# Side-chain swaps in an antibody Fv against a cotton K-box protein

The binder covers a helical surface on a K-box domain-containing protein from Gossypium (cotton). One stretch of this surface mixes polar side chains with glycines that leave the helix backbone exposed. Another sets glutamines among leucine, valine and tryptophan, with basic residues toward its end.

Target sequence, possibly one domain of the protein: MENTNYEEELKNDRRLVCSLIYEINCRKEQLSQMEREYNEMTSTLRGLINGLIAKINSKDSNLWGWELQYNVTVRQLKGKNAALRLAFAEGTLDYMCM

Starting antibody Fv: VH: QVQLQESGPGLVKPSETLSLTCTVSGFSIEDYQLHWVRQAPGKGLEWLGVIYREGKTYYNTPFTSRLTISVDTSKNQFSLKLSSVTAADTAVYYCARQELLAFDHWGQGTLVTVSS VL: EIVLTQSPDFQSVTPKEKVTITCRASQSVGNLLHWYQQKPDQSPKLLIKHATFLASGIPSRFSGSGSGTDFTLTINSLEAEDAATYYCQQSFSFPLTFGQGTKLEIK

Binder residues carry the label VH or VL, and unlabelled residues belong to the target. Numbering is sequential along each chain and follows no antibody scheme. All structures and binding outcomes here come from computational prediction, and none is measured. Each step makes one swap in the baseline, the best design so far.

## Step 1: VL L32I

VL L32I, in CDR-L1, is predicted to be harmless but no gain, so leucine stays. Either isomer lies against Gly47. Nearby, hydrogen bonds form to Lys55 and Trp66, while VL His50 loses its bond to Ser43 and CDR-H3 loses some packing. These shifts may offset each other.

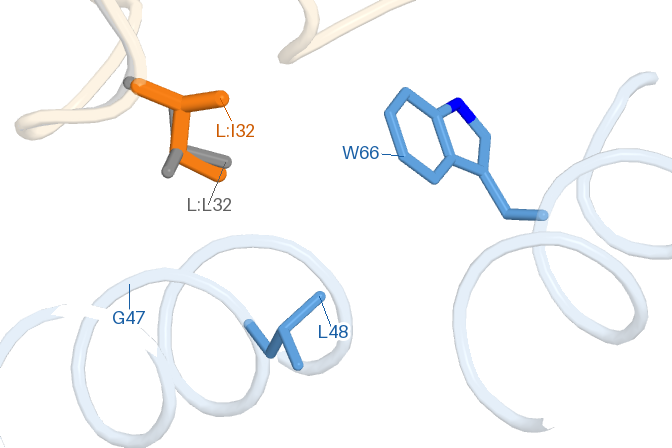
VL L32I near Gly47, Leu48 and Trp66, with the old side chain gray, the new one orange and target residues blue. These views use one predicted model apiece and draw its polar contacts as dashes; a bond that most other predictions lack is treated as absent in the text.

## Step 2: VL F94K

VL F94K is predicted to destabilize the complex severely and is dropped. The CDR-L3 phenylalanine rests on Gly65 and Gln69, whereas the lysine variant cannot be placed reliably. A flat ring suits the exposed backbone at a glycine, and a flexible, charged chain is probably a poor substitute.

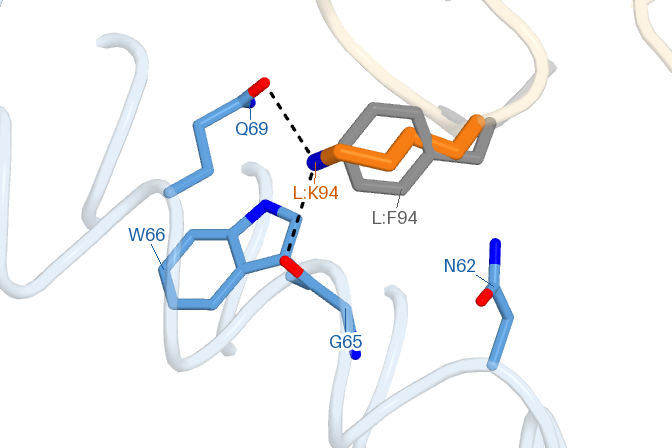
VL F94K beside target Asn62, Gly65, Trp66 and Gln69.

## Step 3: VH L101Y

By the score, VH L101Y is far inferior, and the baseline stands. This CDR-H3 leucine fits among Leu48, Gln69 and Thr73. Tyrosine yields no trustworthy arrangement of the complex, perhaps because its long, rigid side chain overfills that space.

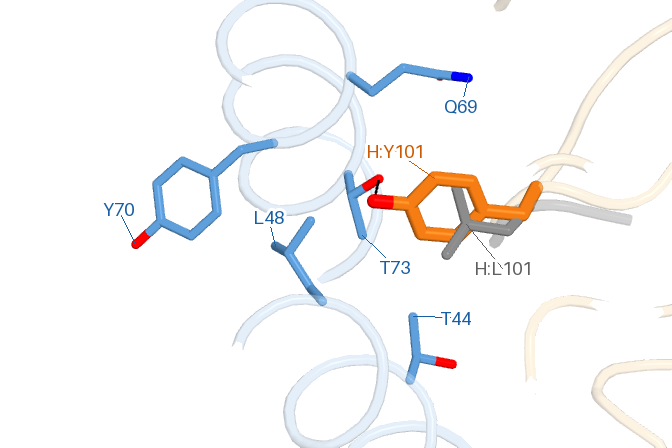
VH L101Y among target Leu48, Gln69, Tyr70 and Thr73.

## Step 4: VH Y52N

VH Y52N is predicted to be helpful and enters the baseline. In CDR-H2, tyrosine spans Leu68, Gln69 and Val72, while asparagine reaches only Leu68. Elsewhere, VH Gln98 gains a hydrogen bond to Gln69, VL Phe92 meets Asn50 and VL Phe94 meets Leu68, although VH Gln33 loses its bond to Gln76. The smaller residue may help by letting neighbouring loops settle against the target.

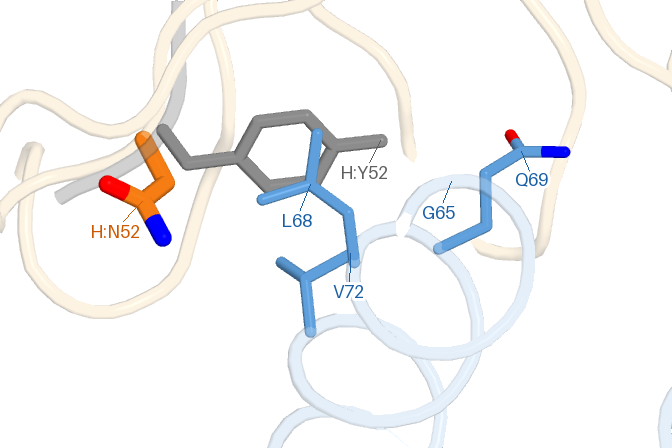
VH Y52N with target Gly65, Leu68, Gln69 and Val72.

## Step 5: VH Q98S

VH Q98S is predicted to be very harmful, so glutamine stays. From CDR-H3 it hydrogen-bonds to Gln69 and also makes a backbone bond with Gln76. The serine variant has no dependable placement. Serine is probably too short to reach Gln69, though there are no new contacts to confirm this.

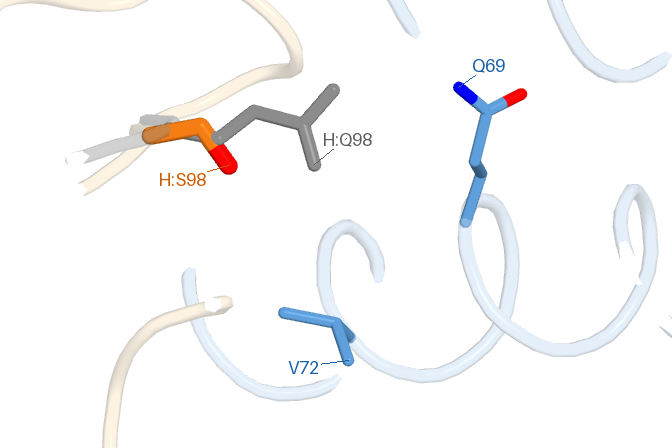
VH Q98S near target Gln69 and Val72.

## Step 6: VH D31H

The swap VH D31H comes out level by the score and is not kept. Histidine preserves the backbone hydrogen bond from CDR-H1 to Gln76 and adds contact with Arg75, while VH Tyr58 loses its bond to Asn62. A link through the backbone plausibly depends little on the side chain.

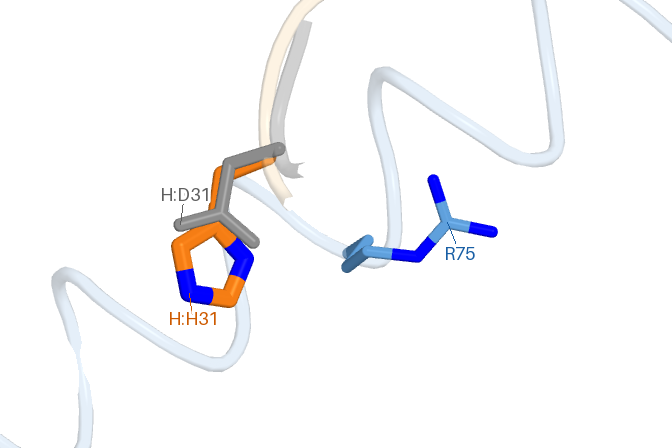
VH D31H beside target Arg75.

## Step 7: VH L101N

A large destabilization is predicted for VH L101N, and it is discarded. In the current baseline, leucine contacts Gln69 and Thr73; with asparagine, the binding geometry is uncertain. Asparagine is close to leucine in size but polar. Together with the tyrosine result, this suggests that the site needs both moderate size and a nonpolar surface.

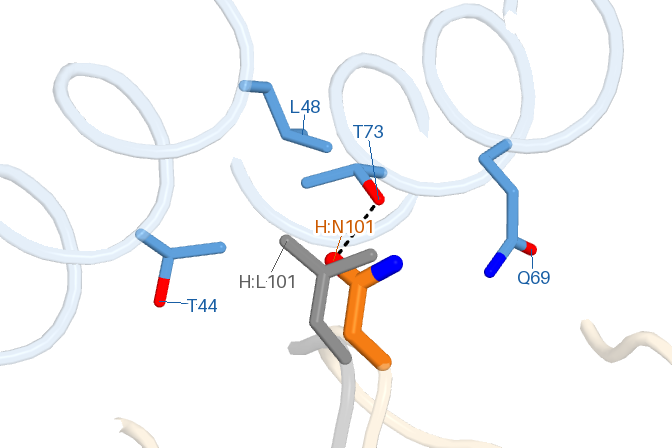
VH L101N among target Thr44, Leu48, Gln69 and Thr73.

## Step 8: VH L100F

VH L100F is predicted to be harmless, without displacing the baseline. Like leucine, phenylalanine at this CDR-H3 position touches Glu40, Thr44, Gln76, Leu77 and Lys80 and keeps the backbone bond to Gln76. A salt bridge from VH Glu99 to Lys80 disappears. The site seems roomy enough for either hydrophobic side chain.

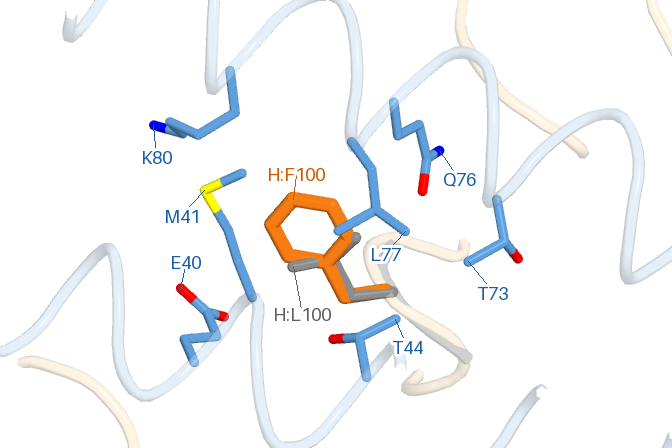
VH L100F with target Glu40, Thr44, Gln76, Leu77 and Lys80.

## Step 9: VL N31Y

VL N31Y is far inferior by the score and is set aside. The CDR-L1 asparagine hydrogen-bonds to the backbone of Ser43, and tyrosine gives that up to lean on Arg46. VL Leu54 also loses a backbone bond to Arg36, and VL Phe92 leaves Asn50. The new packing, including VH Glu99 against Lys80, apparently cannot repay these losses.

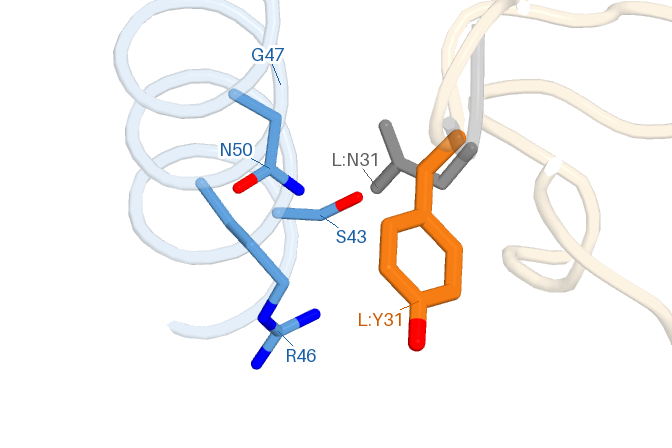
VL N31Y near target Ser43, Arg46, Gly47 and Asn50.

## Step 10: VH Y58N

VH Y58N is predicted to destabilize the complex, so tyrosine remains. The CDR-H2 ring lies across Asn62, Trp64 and Gly65, with a hydrogen bond to Asn62. Asparagine retains only the Trp64 contact, and the lost coverage is the likely cost. The same substitution helps at VH position 52, so its value depends on the surroundings.

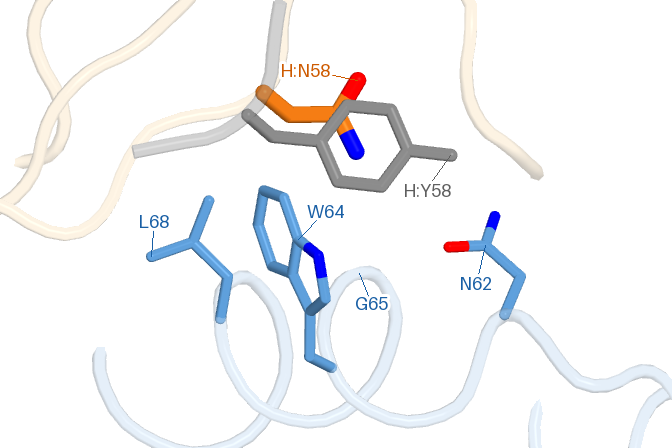
VH Y58N beside target Asn62, Trp64, Gly65 and Leu68.

## Step 11: VL F94G

The prediction for VL F94G is harmful, leaving the baseline unchanged. Phenylalanine now covers Gly65, Leu68 and Gln69, whereas glycine only grazes Trp64. An unfavorable approach of VH Glu99 to Glu40 also goes away, but that relief seems too small to make up for the missing ring.

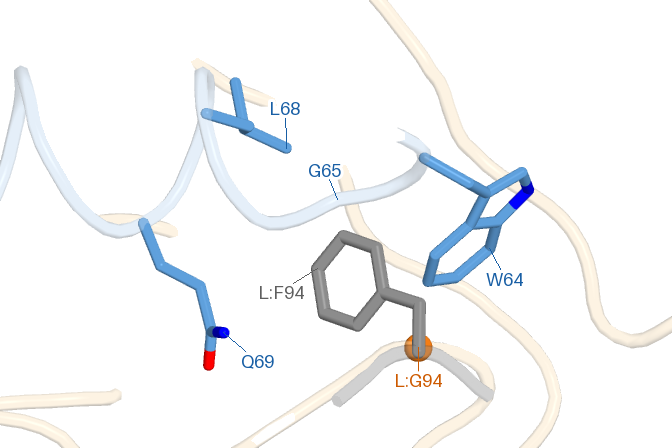
VL F94G with target Trp64, Gly65, Leu68 and Gln69.

## Step 12: VL N31F

By the score, VL N31F is inferior, and asparagine is retained. Phenylalanine merely brushes Ser43, and its ring cannot hydrogen-bond to the backbone there. VL Phe53 shifts contact from Arg36 to Ser43, and VH Asn52 leaves Leu68. Both aromatic swaps at VL position 31 lose the Ser43 bond, which points to it as a shared cause.

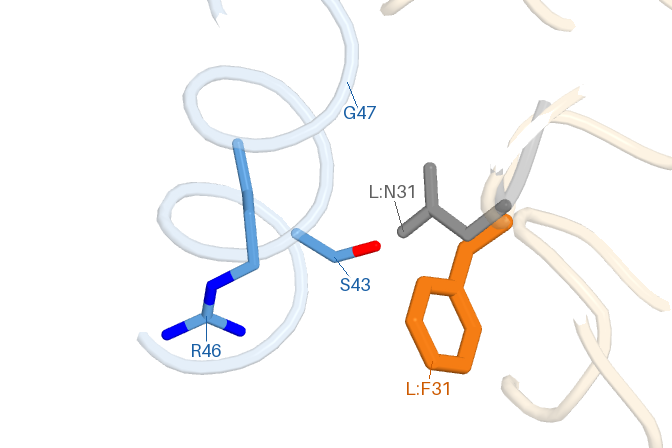
VL N31F near target Ser43, Arg46 and Gly47.

## Step 13: VL G30S

VL G30S is predicted to stabilize the complex and is carried forward. The CDR-L1 glycine hardly reaches Asn50, while serine sits against it and forms a hydrogen bond. VL Asn31 adds a bond to Ser43, VL Phe53 also meets Ser43, and VH Leu101 trades Thr73 for Thr44. VH Glu99 no longer crowds the like-charged Glu40, though VH Tyr58 loses its bond to Asn62. A small hydroxyl side chain appears to fill a gap beside a polar partner.

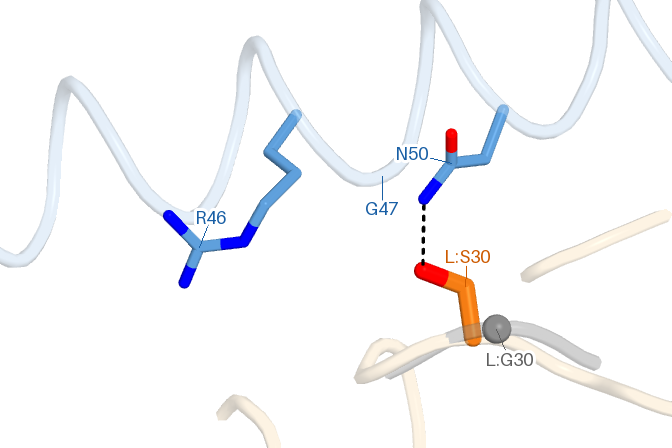
VL G30S beside target Arg46, Gly47 and Asn50.

## Step 14: VL N31Q

No real change is predicted for VL N31Q, so the baseline holds. Glutamine keeps asparagine's hydrogen bonds to Ser43, including the one to its backbone, and adds some packing there. Set against the aromatic swaps, this suggests that the amide matters more than its exact reach.

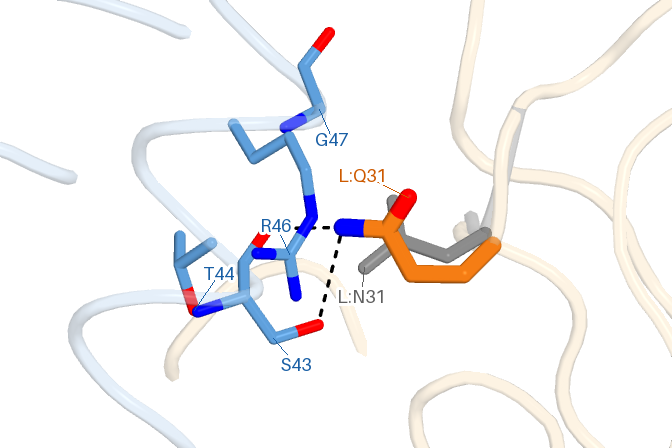
VL N31Q with target Ser43, Thr44, Arg46 and Gly47.

## Step 15: VH Q33L

VH Q33L is superior by the score and joins the baseline. The CDR-H1 glutamine touches Leu68 and Val72 and hydrogen-bonds to the Leu68 backbone. Leucine instead lies against Gln69 and Val72, and the salt bridge from VH Glu99 to Lys80 is lost. A nonpolar side chain probably suits Val72 better and avoids the cost of stripping water from an amide.

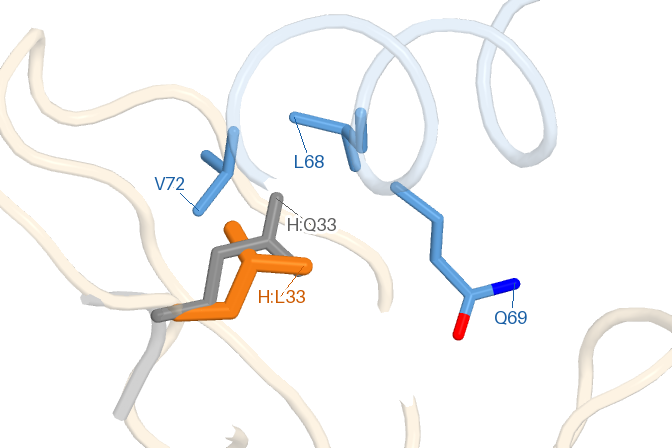
VH Q33L near target Leu68, Gln69 and Val72.

## Step 16: VL F94G

Repeated on the updated baseline, VL F94G is again predicted to be harmful and is dropped. The ring's contacts with Gly65, Leu68 and Gln69 vanish, and glycine makes no lasting contact of its own. VL Asn31 and VL Phe53 also loosen their hold on Ser43. Added packing by VH Leu33 on Leu68 and VH Leu101 on Thr73 does not appear to compensate.

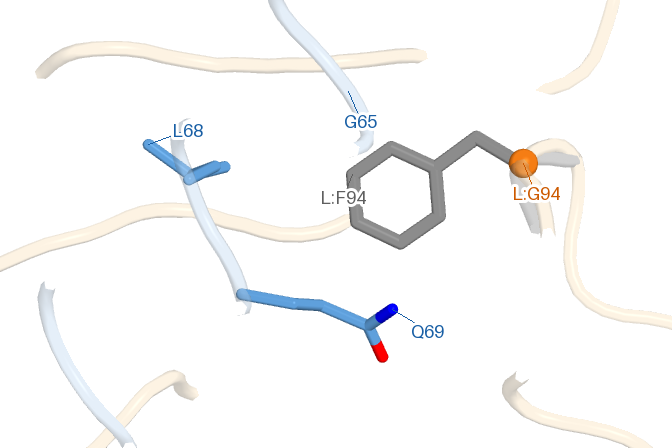
VL F94G beside target Gly65, Leu68 and Gln69.

## Step 17: VL L32Q

VL L32Q is predicted to be neutral and is not adopted. Glutamine covers Gly47 as leucine does and adds a hydrogen bond to the Leu48 backbone. Meanwhile VL His50 leaves Ser43 and bonds to Thr44. Leucine, isoleucine and glutamine all maintain the Gly47 contact, which may be why they fare alike.

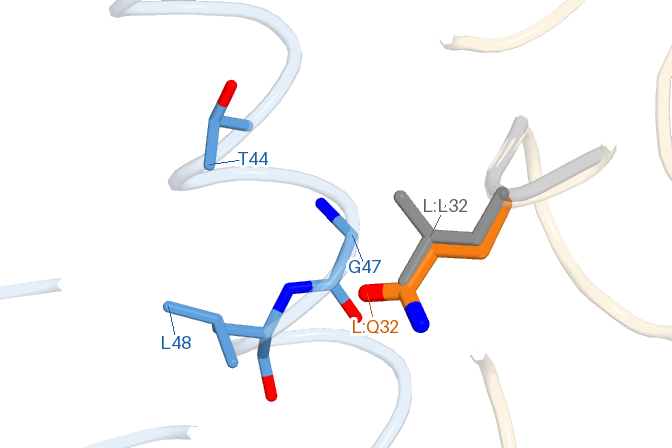
VL L32Q with target Thr44, Gly47 and Leu48.

## The design with VH Q33L, VH Y52N and VL G30S

The best design overall is the baseline from step 15, which carries these three swaps. It is far superior to the start by the score, and its interface is predicted with moderate confidence.

Final sequence: VH: QVQLQESGPGLVKPSETLSLTCTVSGFSIEDYLLHWVRQAPGKGLEWLGVINREGKTYYNTPFTSRLTISVDTSKNQFSLKLSSVTAADTAVYYCARQELLAFDHWGQGTLVTVSS VL: EIVLTQSPDFQSVTPKEKVTITCRASQSVSNLLHWYQQKPDQSPKLLIKHATFLASGIPSRFSGSGSGTDFTLTINSLEAEDAATYYCQQSFSFPLTFGQGTKLEIK

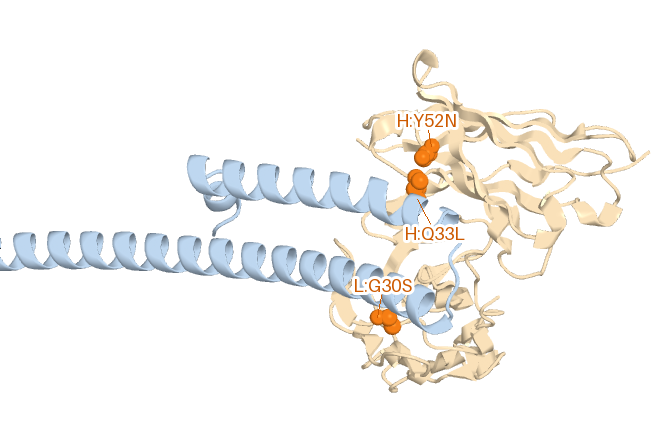
The whole final complex, with the target pale blue, the binder pale orange and the side chains that differ from the start as orange spheres.

## What the predictions favor against this target

Around Gln69, the predictions favor glutamine at VH 98 for hydrogen bonding, leucine at VH 101 for a compact nonpolar fit, and aromatic rings at VL 94 and VH 58 over the Gly65 region. Nearby, they prefer asparagine to tyrosine at VH 52, and leucine to glutamine at VH 33, against Val72. Along the other helical stretch, they favor polar partners in CDR-L1: serine at VL 30 for Asn50, and either amide side chain at VL 31 for Ser43.

There is more latitude at VH 100, which accepts leucine or phenylalanine, and at VH 31 and VL 32, where the tested swaps preserve the existing contact.

The predictions argue against tyrosine or asparagine at VH 101, shortening VH 98 to serine, aromatic residues at VL 31, and removing the ring at VH 58 or VL 94, especially for lysine at VL 94.